The starting design was a 94-residue helical minibinder that found no well-defined position against its target, the UPF0223 protein lwe1035 from Listeria welshimeri serovar 6b. All complexes described here were modeled, and all binding outcomes were predicted rather than measured.

Target sequence: MEYSYPLNPDWTTEEMTIVVQFLEAIERAYEKGIDTVELKDKYKEFKQVVPAKGEEKRIGIDFEKASGYSAYKVMQLVKNATTSKIKMQP

Starting design: NNAGGGPLTPSENLEIFEEVQAEVMALVQKYLSGEERREARRIVLSKALEALGEVQEEAKRNPMSYDEFVRRLVEEVASFKEMQEVFERLRRKQ

The predicted pose of the binder on its target:
Amino acid sequence: MEYSYPLNPDWTTEEMTIVVQFLEAIERAYEKGIDTVELKDKYKEFKQVVPAKGEEKRIGIDFEKASGYSAYKVMQLVKNATTSKIKMQP
Amino acid sequence: NNAGGGPLTPSENLEIFEEVQAEVMALVQKYLSGEERREARRIVLSKALEALGEVQEEAKRNPMSYDEFVRRLVEEVASFKEMQEVFERLRRKQ
């Protein structure tokens, strides 16, 4: 399924890359699974670009609308994770 | 310089980026499917963003017109080995 990532023209290309890498990590969590530490690291970098919780939520909602993948649910699972790998159910 | 012939804005850079990568994404959508499509899509996006950064640095040193920026971005995207591999896969599916 084809969709666009929700990018902000005010970001530098480095910031855009960081945000895209986090959203790709969310995709991996639904598709094949992703290492828990790797996902946490991607989220940490994403929060440096998007520190405000309101904007983070808006990006997540826009991405879920486009892709069907919920960054919120993935990060909730990460918060409670006891495993080395995060894999969301279909 | 704000005289109308000055440097491209961040919004213009993003617009050009979206147009360039959308052309390649349309081919990926048309000819690839499943995991191969998803992988190709990630490669295209990653390399198009990398190319955008490279061409923006060039534009700081030597200002470009809109059309020149488009040409340089397309050339830079096509120069990556990973993109050449994607194009080869697309060609084989045609």

Each mutant was made from, and compared with, the best design so far, called the template. All changes were in the binder, and residues are the binder's unless assigned to the target.

## Mutant 1: positions 25 and 46

Changing methionine 25 to asparagine and serine 46 to phenylalanine was predicted to strengthen binding. A defined complex emerged. Asn25, in helix 1, lay against target Glu2 and hydrogen-bonded to the backbone of target Tyr3. Phe46, in helix 2, covered the target's helical Val20, Gln21 and Glu24, offering a broad surface that serine lacks. Both changes entered the template.

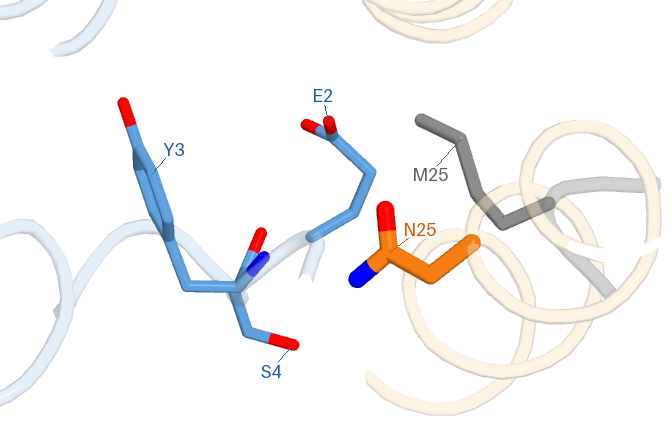
Methionine 25 to asparagine beside target Glu2, Tyr3 and Ser4, with the old side chain gray, the new one orange and target residues blue. Only one of the repeated predictions is pictured each time, with dashes for its possible hydrogen bonds; some don't hold up in repeat predictions, and the text doesn't count them.

## Mutant 2: positions 11 and 37

The mutant with serine 11 to glutamate and arginine 37 to phenylalanine was expected to bind more weakly than the template. Ser11 had grazed target Pro9, and Arg37 had rested against target Glu2. The binder could no longer be placed reliably, which left the cause unclear.

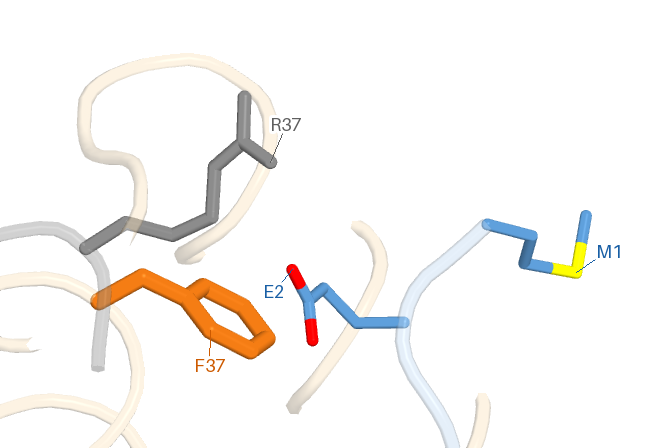
Arginine 37 to phenylalanine, with target Met1 and Glu2.

## Mutant 3: positions 10 and 25

The predicted outcome for proline 10 to phenylalanine and asparagine 25 to tryptophan was a large loss. Pro10 had only brushed target Pro9, whereas Asn25 had bonded to the target backbone. No defined complex remained, perhaps because one or both bulky rings were hard to accommodate.

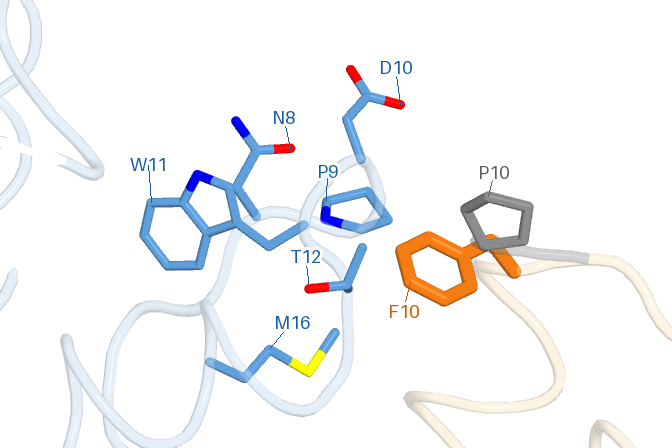
Proline 10 to phenylalanine, with target Asn8 through Thr12 and Met16.

## Mutant 4: positions 41 and 46

Changing arginine 41 to serine and phenylalanine 46 to isoleucine was predicted to weaken binding. Arg41 had formed a salt bridge with target Glu2, bonded to the backbone of target Tyr3 and leaned on target Tyr5. Serine lacks that reach and charge, and isoleucine lacks a flat ring. Either could explain why the binder's placement became uncertain.

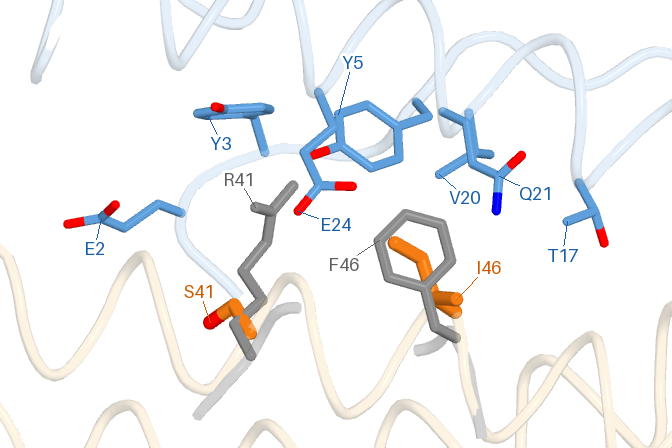
Arginine 41 to serine and phenylalanine 46 to isoleucine, with target Glu2, Tyr3, Tyr5, Val20 and Glu24.

## Mutant 5: positions 21 and 27

With glutamine 21 to arginine and leucine 27 to glutamate, much tighter binding was expected. Gln21 had contacted target Ser4 and Tyr5. Arg21 instead paired with target Glu2 and bonded to the backbone of target Tyr3, while Leu14 gained contact with target Met16. Glu27 made no lasting contact, so arginine seemed the likelier contributor, though it was not tested alone. Both changes were carried forward.

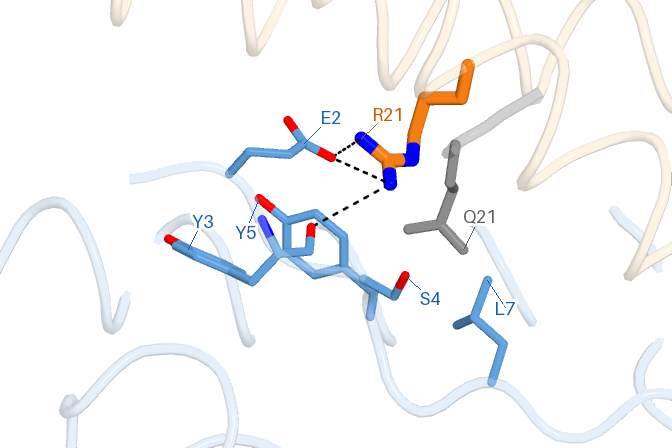
Glutamine 21 to arginine, with target Glu2 through Tyr5 and Leu7.

## Mutant 6: positions 14 and 35

For leucine 14 to methionine and glutamate 35 to valine, the computed result was a large loss. Leu14 had nestled among target Leu7, Pro9 and Met16, and Glu35 had adjoined target Lys32. The complex lost its definition, possibly through methionine's greater flexibility or the removal of a complementary charge.

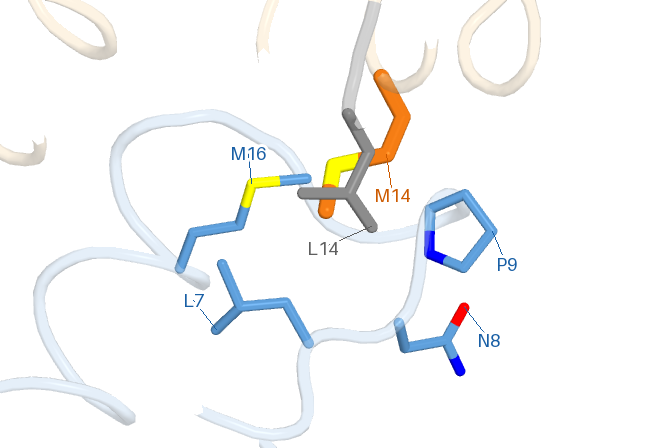
Leucine 14 to methionine, with target Leu7, Asn8, Pro9 and Met16.

## Mutant 7: positions 52 and 56

Changing leucine 52 to tyrosine and glutamine 56 to isoleucine left predicted binding about the same. Tyr52 met target Met16 more fully than leucine had, but Ile56 gave up a hydrogen bond to target Thr13. The effects may have canceled, and neither change was kept.

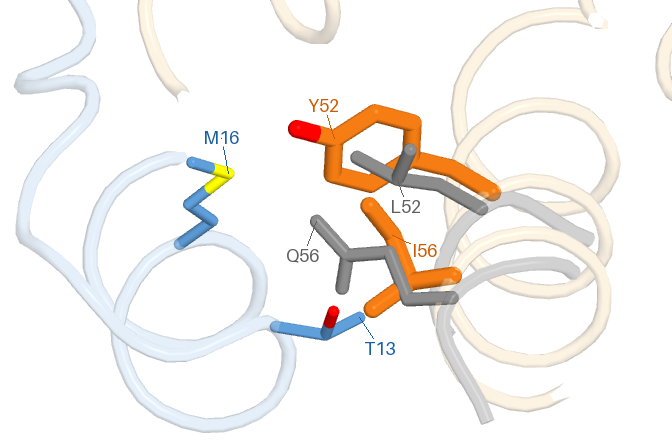
Leucine 52 to tyrosine and glutamine 56 to isoleucine, with target Thr13 and Met16.

## Mutant 8: positions 21 and 76

The mutant with arginine 21 to asparagine and glutamate 76 to arginine was expected to bind far more weakly. The short, neutral Asn21 lost both the salt bridge to target Glu2 and the backbone bond to target Tyr3. Position 76, in helix 3, had no persistent contact in either form, which again suggested that Arg21 mattered.

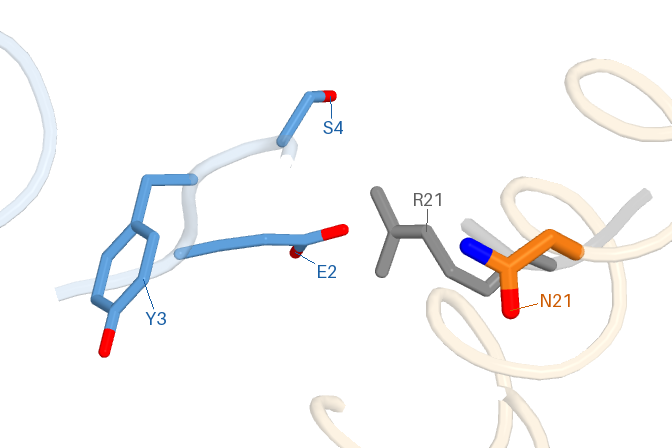
Arginine 21 to asparagine, with target Glu2, Tyr3 and Ser4.

## Mutant 9: positions 25, 37 and 74

The predicted outcome for asparagine 25 to methionine, arginine 37 to phenylalanine and valine 74 to alanine was a gain. Met25 replaced a hydrogen bond to target Glu2 with packing. Phe37 covered target Met1 and Glu2, whereas Arg37 had by then lost steady contact. Position 74 stayed out of the interface.

All three changes entered the template. Phe37 had also appeared in the weaker-ranked mutant 2, so its surroundings or companion changes probably mattered.

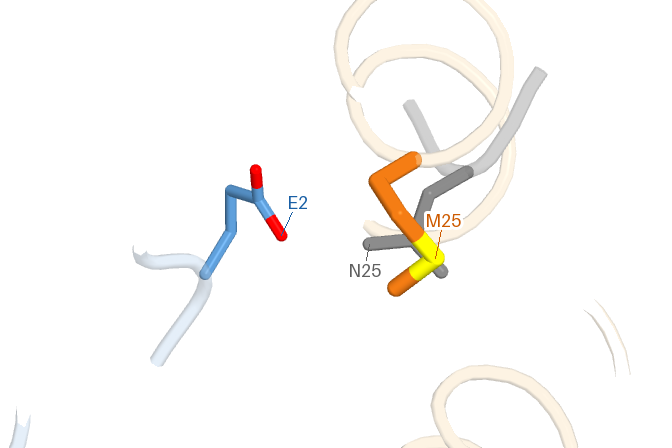
Asparagine 25 to methionine, with target Glu2.

## Mutant 10: positions 37 and 46

Changing phenylalanine 37 to alanine and phenylalanine 46 to leucine was predicted to weaken binding. Ala37 no longer reached target Met1 or Glu2, and Leu46 merely skimmed target Thr17, Val20, Gln21 and Glu24. Both smaller side chains presumably buried less surface than the rings had.

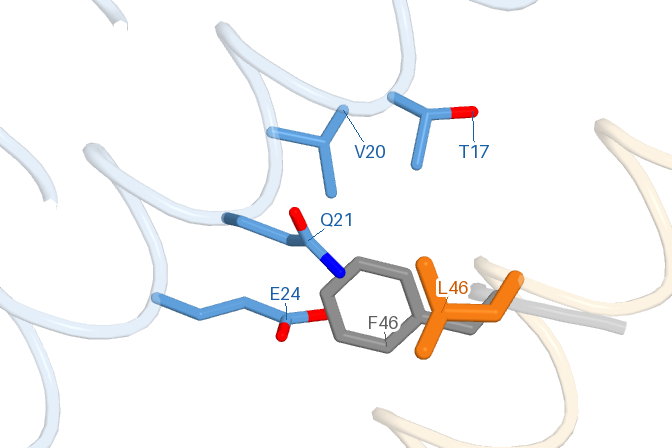
Phenylalanine 46 to leucine, with target Thr17, Val20, Gln21 and Glu24.

## Mutant 11: positions 45 and 46

With leucine 45 to histidine and phenylalanine 46 to tyrosine, the binder was expected to hold about as tightly as the template. His45 retained target Tyr5 but lost target Val20. Tyr46 preserved most of the ring's contacts and added a hydrogen bond to target Glu24, perhaps compensating. The template stayed as it was.

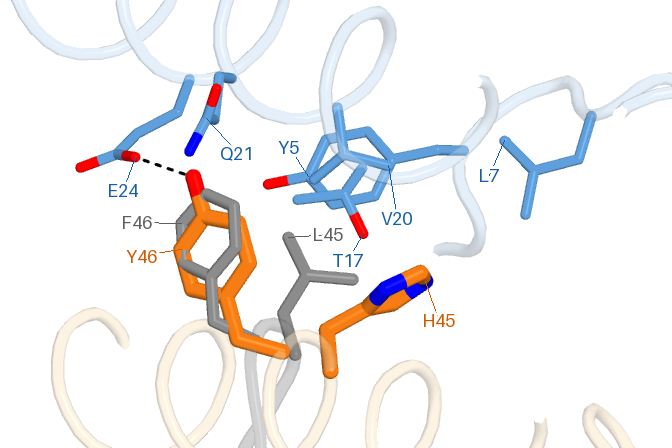
Leucine 45 to histidine and phenylalanine 46 to tyrosine, with target Tyr5, Val20, Gln21 and Glu24.

## Mutant 12: positions 11 and 38

For serine 11 to valine and arginine 38 to tyrosine, the computed result was essentially a tie. Val11 sat more closely against target Pro9, while Tyr38 still touched target Glu31 without arginine's salt bridge. That bridge appeared dispensable in this pairing, but neither change was adopted.

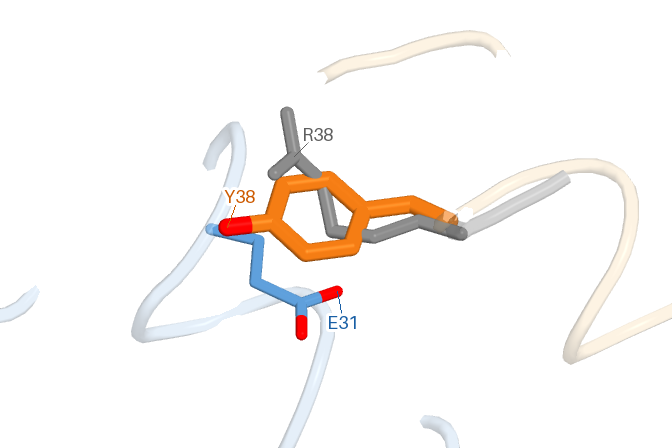
Arginine 38 to tyrosine, with target Glu31.

## Mutant 13: positions 14 and 42

Changing leucine 14 to isoleucine and arginine 42 to asparagine left modeled binding roughly unchanged. Ile14, also branched and of the same size, kept leucine's partners and added target Asn8. Asn42 remained against target Glu24, though the charge pairing disappeared. The template was retained.

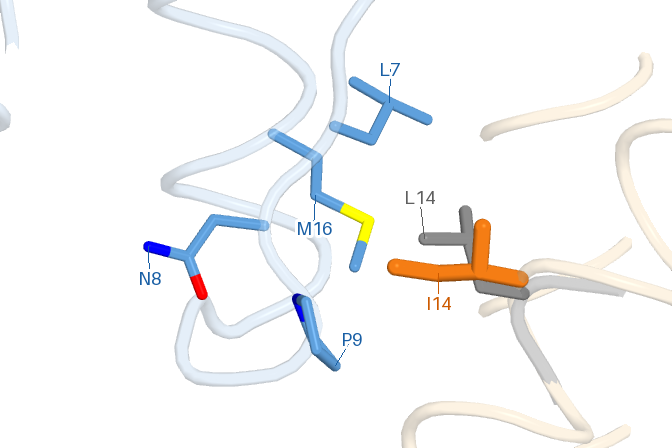
Leucine 14 to isoleucine, with target Leu7, Asn8, Pro9 and Met16.

## Mutant 14: positions 17 and 46

The mutant with phenylalanine 17 to leucine and phenylalanine 46 to serine was expected to bind more weakly. Leu17 scarcely reached target Leu7, where the ring had rested, and Ser46 let go of the target helix. Once more, a loss accompanied removal of the ring at position 46.

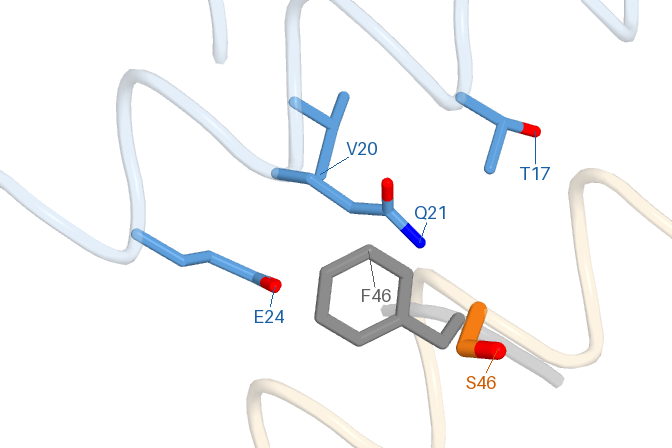
Phenylalanine 46 to serine, with target Thr17, Val20, Gln21 and Glu24.

## Mutant 15: positions 24, 29 and 33

The predicted outcome for valine 24 to alanine, glutamine 29 to methionine and serine 33 to glutamate was a large loss. The binder had no reliable placement, yet only Gln29 had touched the target, lightly at its Glu2. The contacts did not explain this result, although helix 1 or the loop holding Ser33 may have been disturbed.

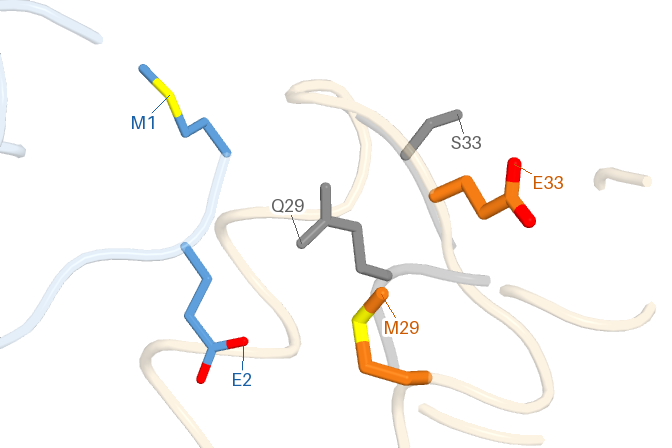
Glutamine 29 to methionine and serine 33 to glutamate, with target Met1 and Glu2.

## Mutant 16: positions 21 and 37

Changing arginine 21 to tyrosine and phenylalanine 37 to asparagine was predicted to weaken binding greatly. Neither new residue held the target, whereas their predecessors had together engaged its Met1, Glu2 and Tyr3. Removing both a charge and a nonpolar cover probably loosened the grip on that segment.

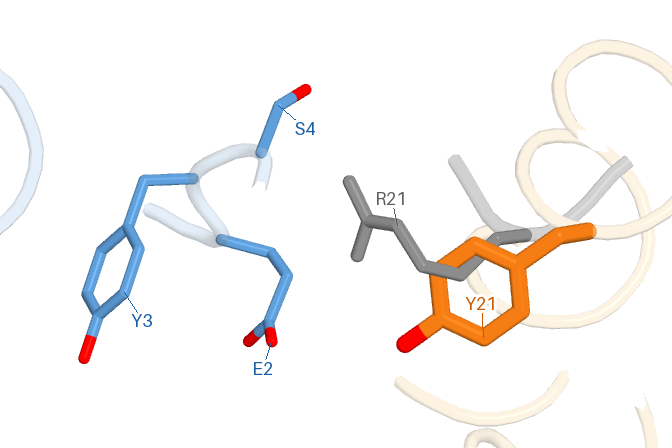
Arginine 21 to tyrosine, with target Glu2, Tyr3 and Ser4.

## Mutant 17: positions 10, 25 and 41

With proline 10 to phenylalanine, methionine 25 to arginine and arginine 41 to glutamate, weaker binding was expected. Phe10 added contact with target Met16, and Arg25 paired with target Glu2, but Arg21 lost its own bridge there. Glu41 forfeited salt bridges to target Glu27 and Glu31 and a hydrogen bond to target Tyr3. Placing an acid in this acidic region plausibly outweighed the additions.

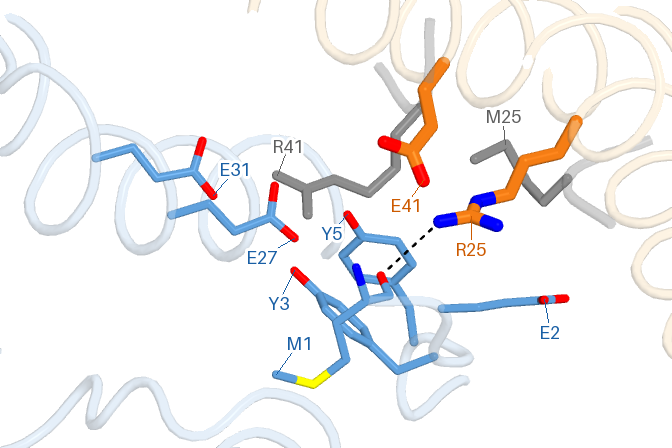
Arginine 41 to glutamate and methionine 25 to arginine, with target Met1, Glu2, Tyr3, Glu27 and Glu31.

## Mutant 18: positions 14 and 22

For leucine 14 to phenylalanine and alanine 22 to valine, the computed result was a loss. Both positions kept their partners, but Pro10 slipped from target Pro9 and Phe17 from target Leu7. The larger Phe14 may have held its neighbors away from the target loop.

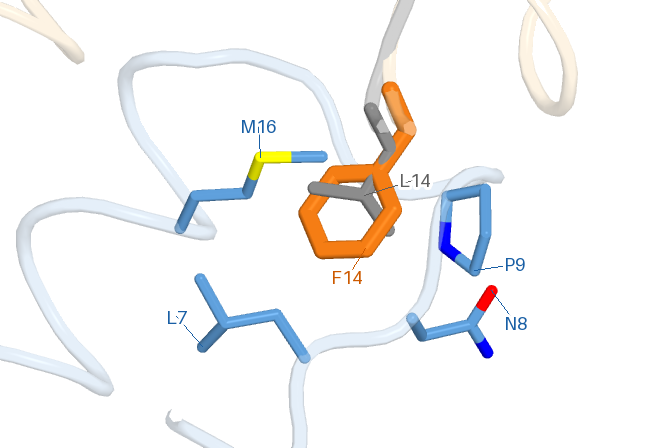
Leucine 14 to phenylalanine, with target Leu7, Asn8, Pro9 and Met16.

## Mutant 19: positions 45 and 56

Changing leucine 45 to tyrosine and glutamine 56 to isoleucine was predicted to strengthen binding. Tyr45 gave up target Val20 but stayed against target Tyr5 and hydrogen-bonded to its backbone, which leucine's side chain could not do. Arg41 gained a bridge to target Glu2 and a backbone bond to target Tyr3, while Arg21 shifted its hydrogen bond to target Ser4.

Ile56 lost the bond to target Thr13, as in the neutral mutant 7, making Tyr45 the likelier, though unproven, contributor. Both changes were kept.

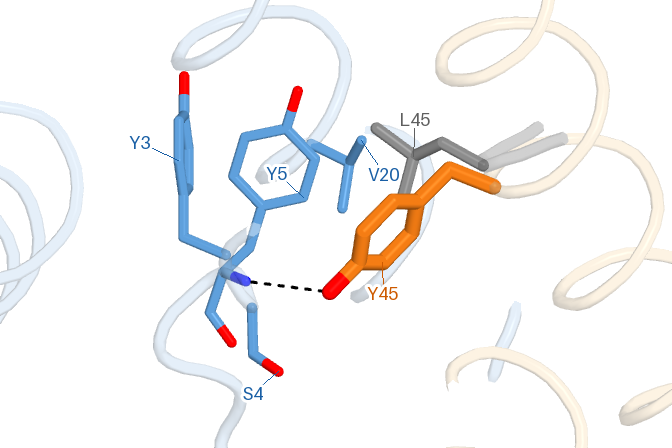
Leucine 45 to tyrosine, with target Tyr3, Ser4, Tyr5 and Val20.

## The resulting design

Mutant 19 was the best overall, with a confidently modeled interface and far better predicted binding than the start.

Final sequence: NNAGGGPLTPSENLEIFEEVRAEVMAEVQKYLSGEEFREARRIVYFKALEALGEVIEEAKRNPMSYDEFVRRLAEEVASFKEMQEVFERLRRKQ

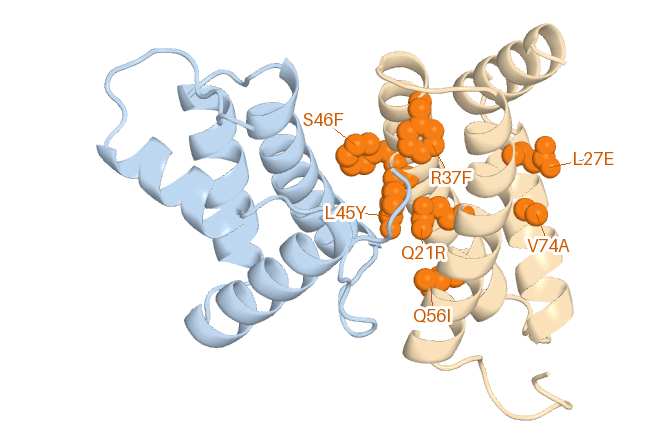
The final complex, with the target pale blue, the binder pale orange and side chains that differ from the start as orange spheres.

## What the target favored

The predictions favored a binder that held the target's N-terminal segment and adjoining helix together. Long, positive side chains at positions 21 and 41 suited target Glu2, with Arg41 also reaching target Glu27 and the exposed backbone. Met25 and Phe37 supplied packing around the target's first two residues, and Tyr45 combined ring contact with a backbone hydrogen bond.

Position 46 did best with an aromatic ring over target Val20 and Gln21, and position 14 with leucine or isoleucine against target Leu7, Pro9 and Met16. The salt bridges from positions 38 and 42 appeared more replaceable.

The predictions disfavored neutral or acidic replacements for Arg21 or Arg41, nonaromatic residues at 46, and methionine or phenylalanine at 14. They also advised caution around positions 24, 29 and 33, despite little direct contact there. Because every mutant combined changes, these preferences remained inferences from the series as a whole.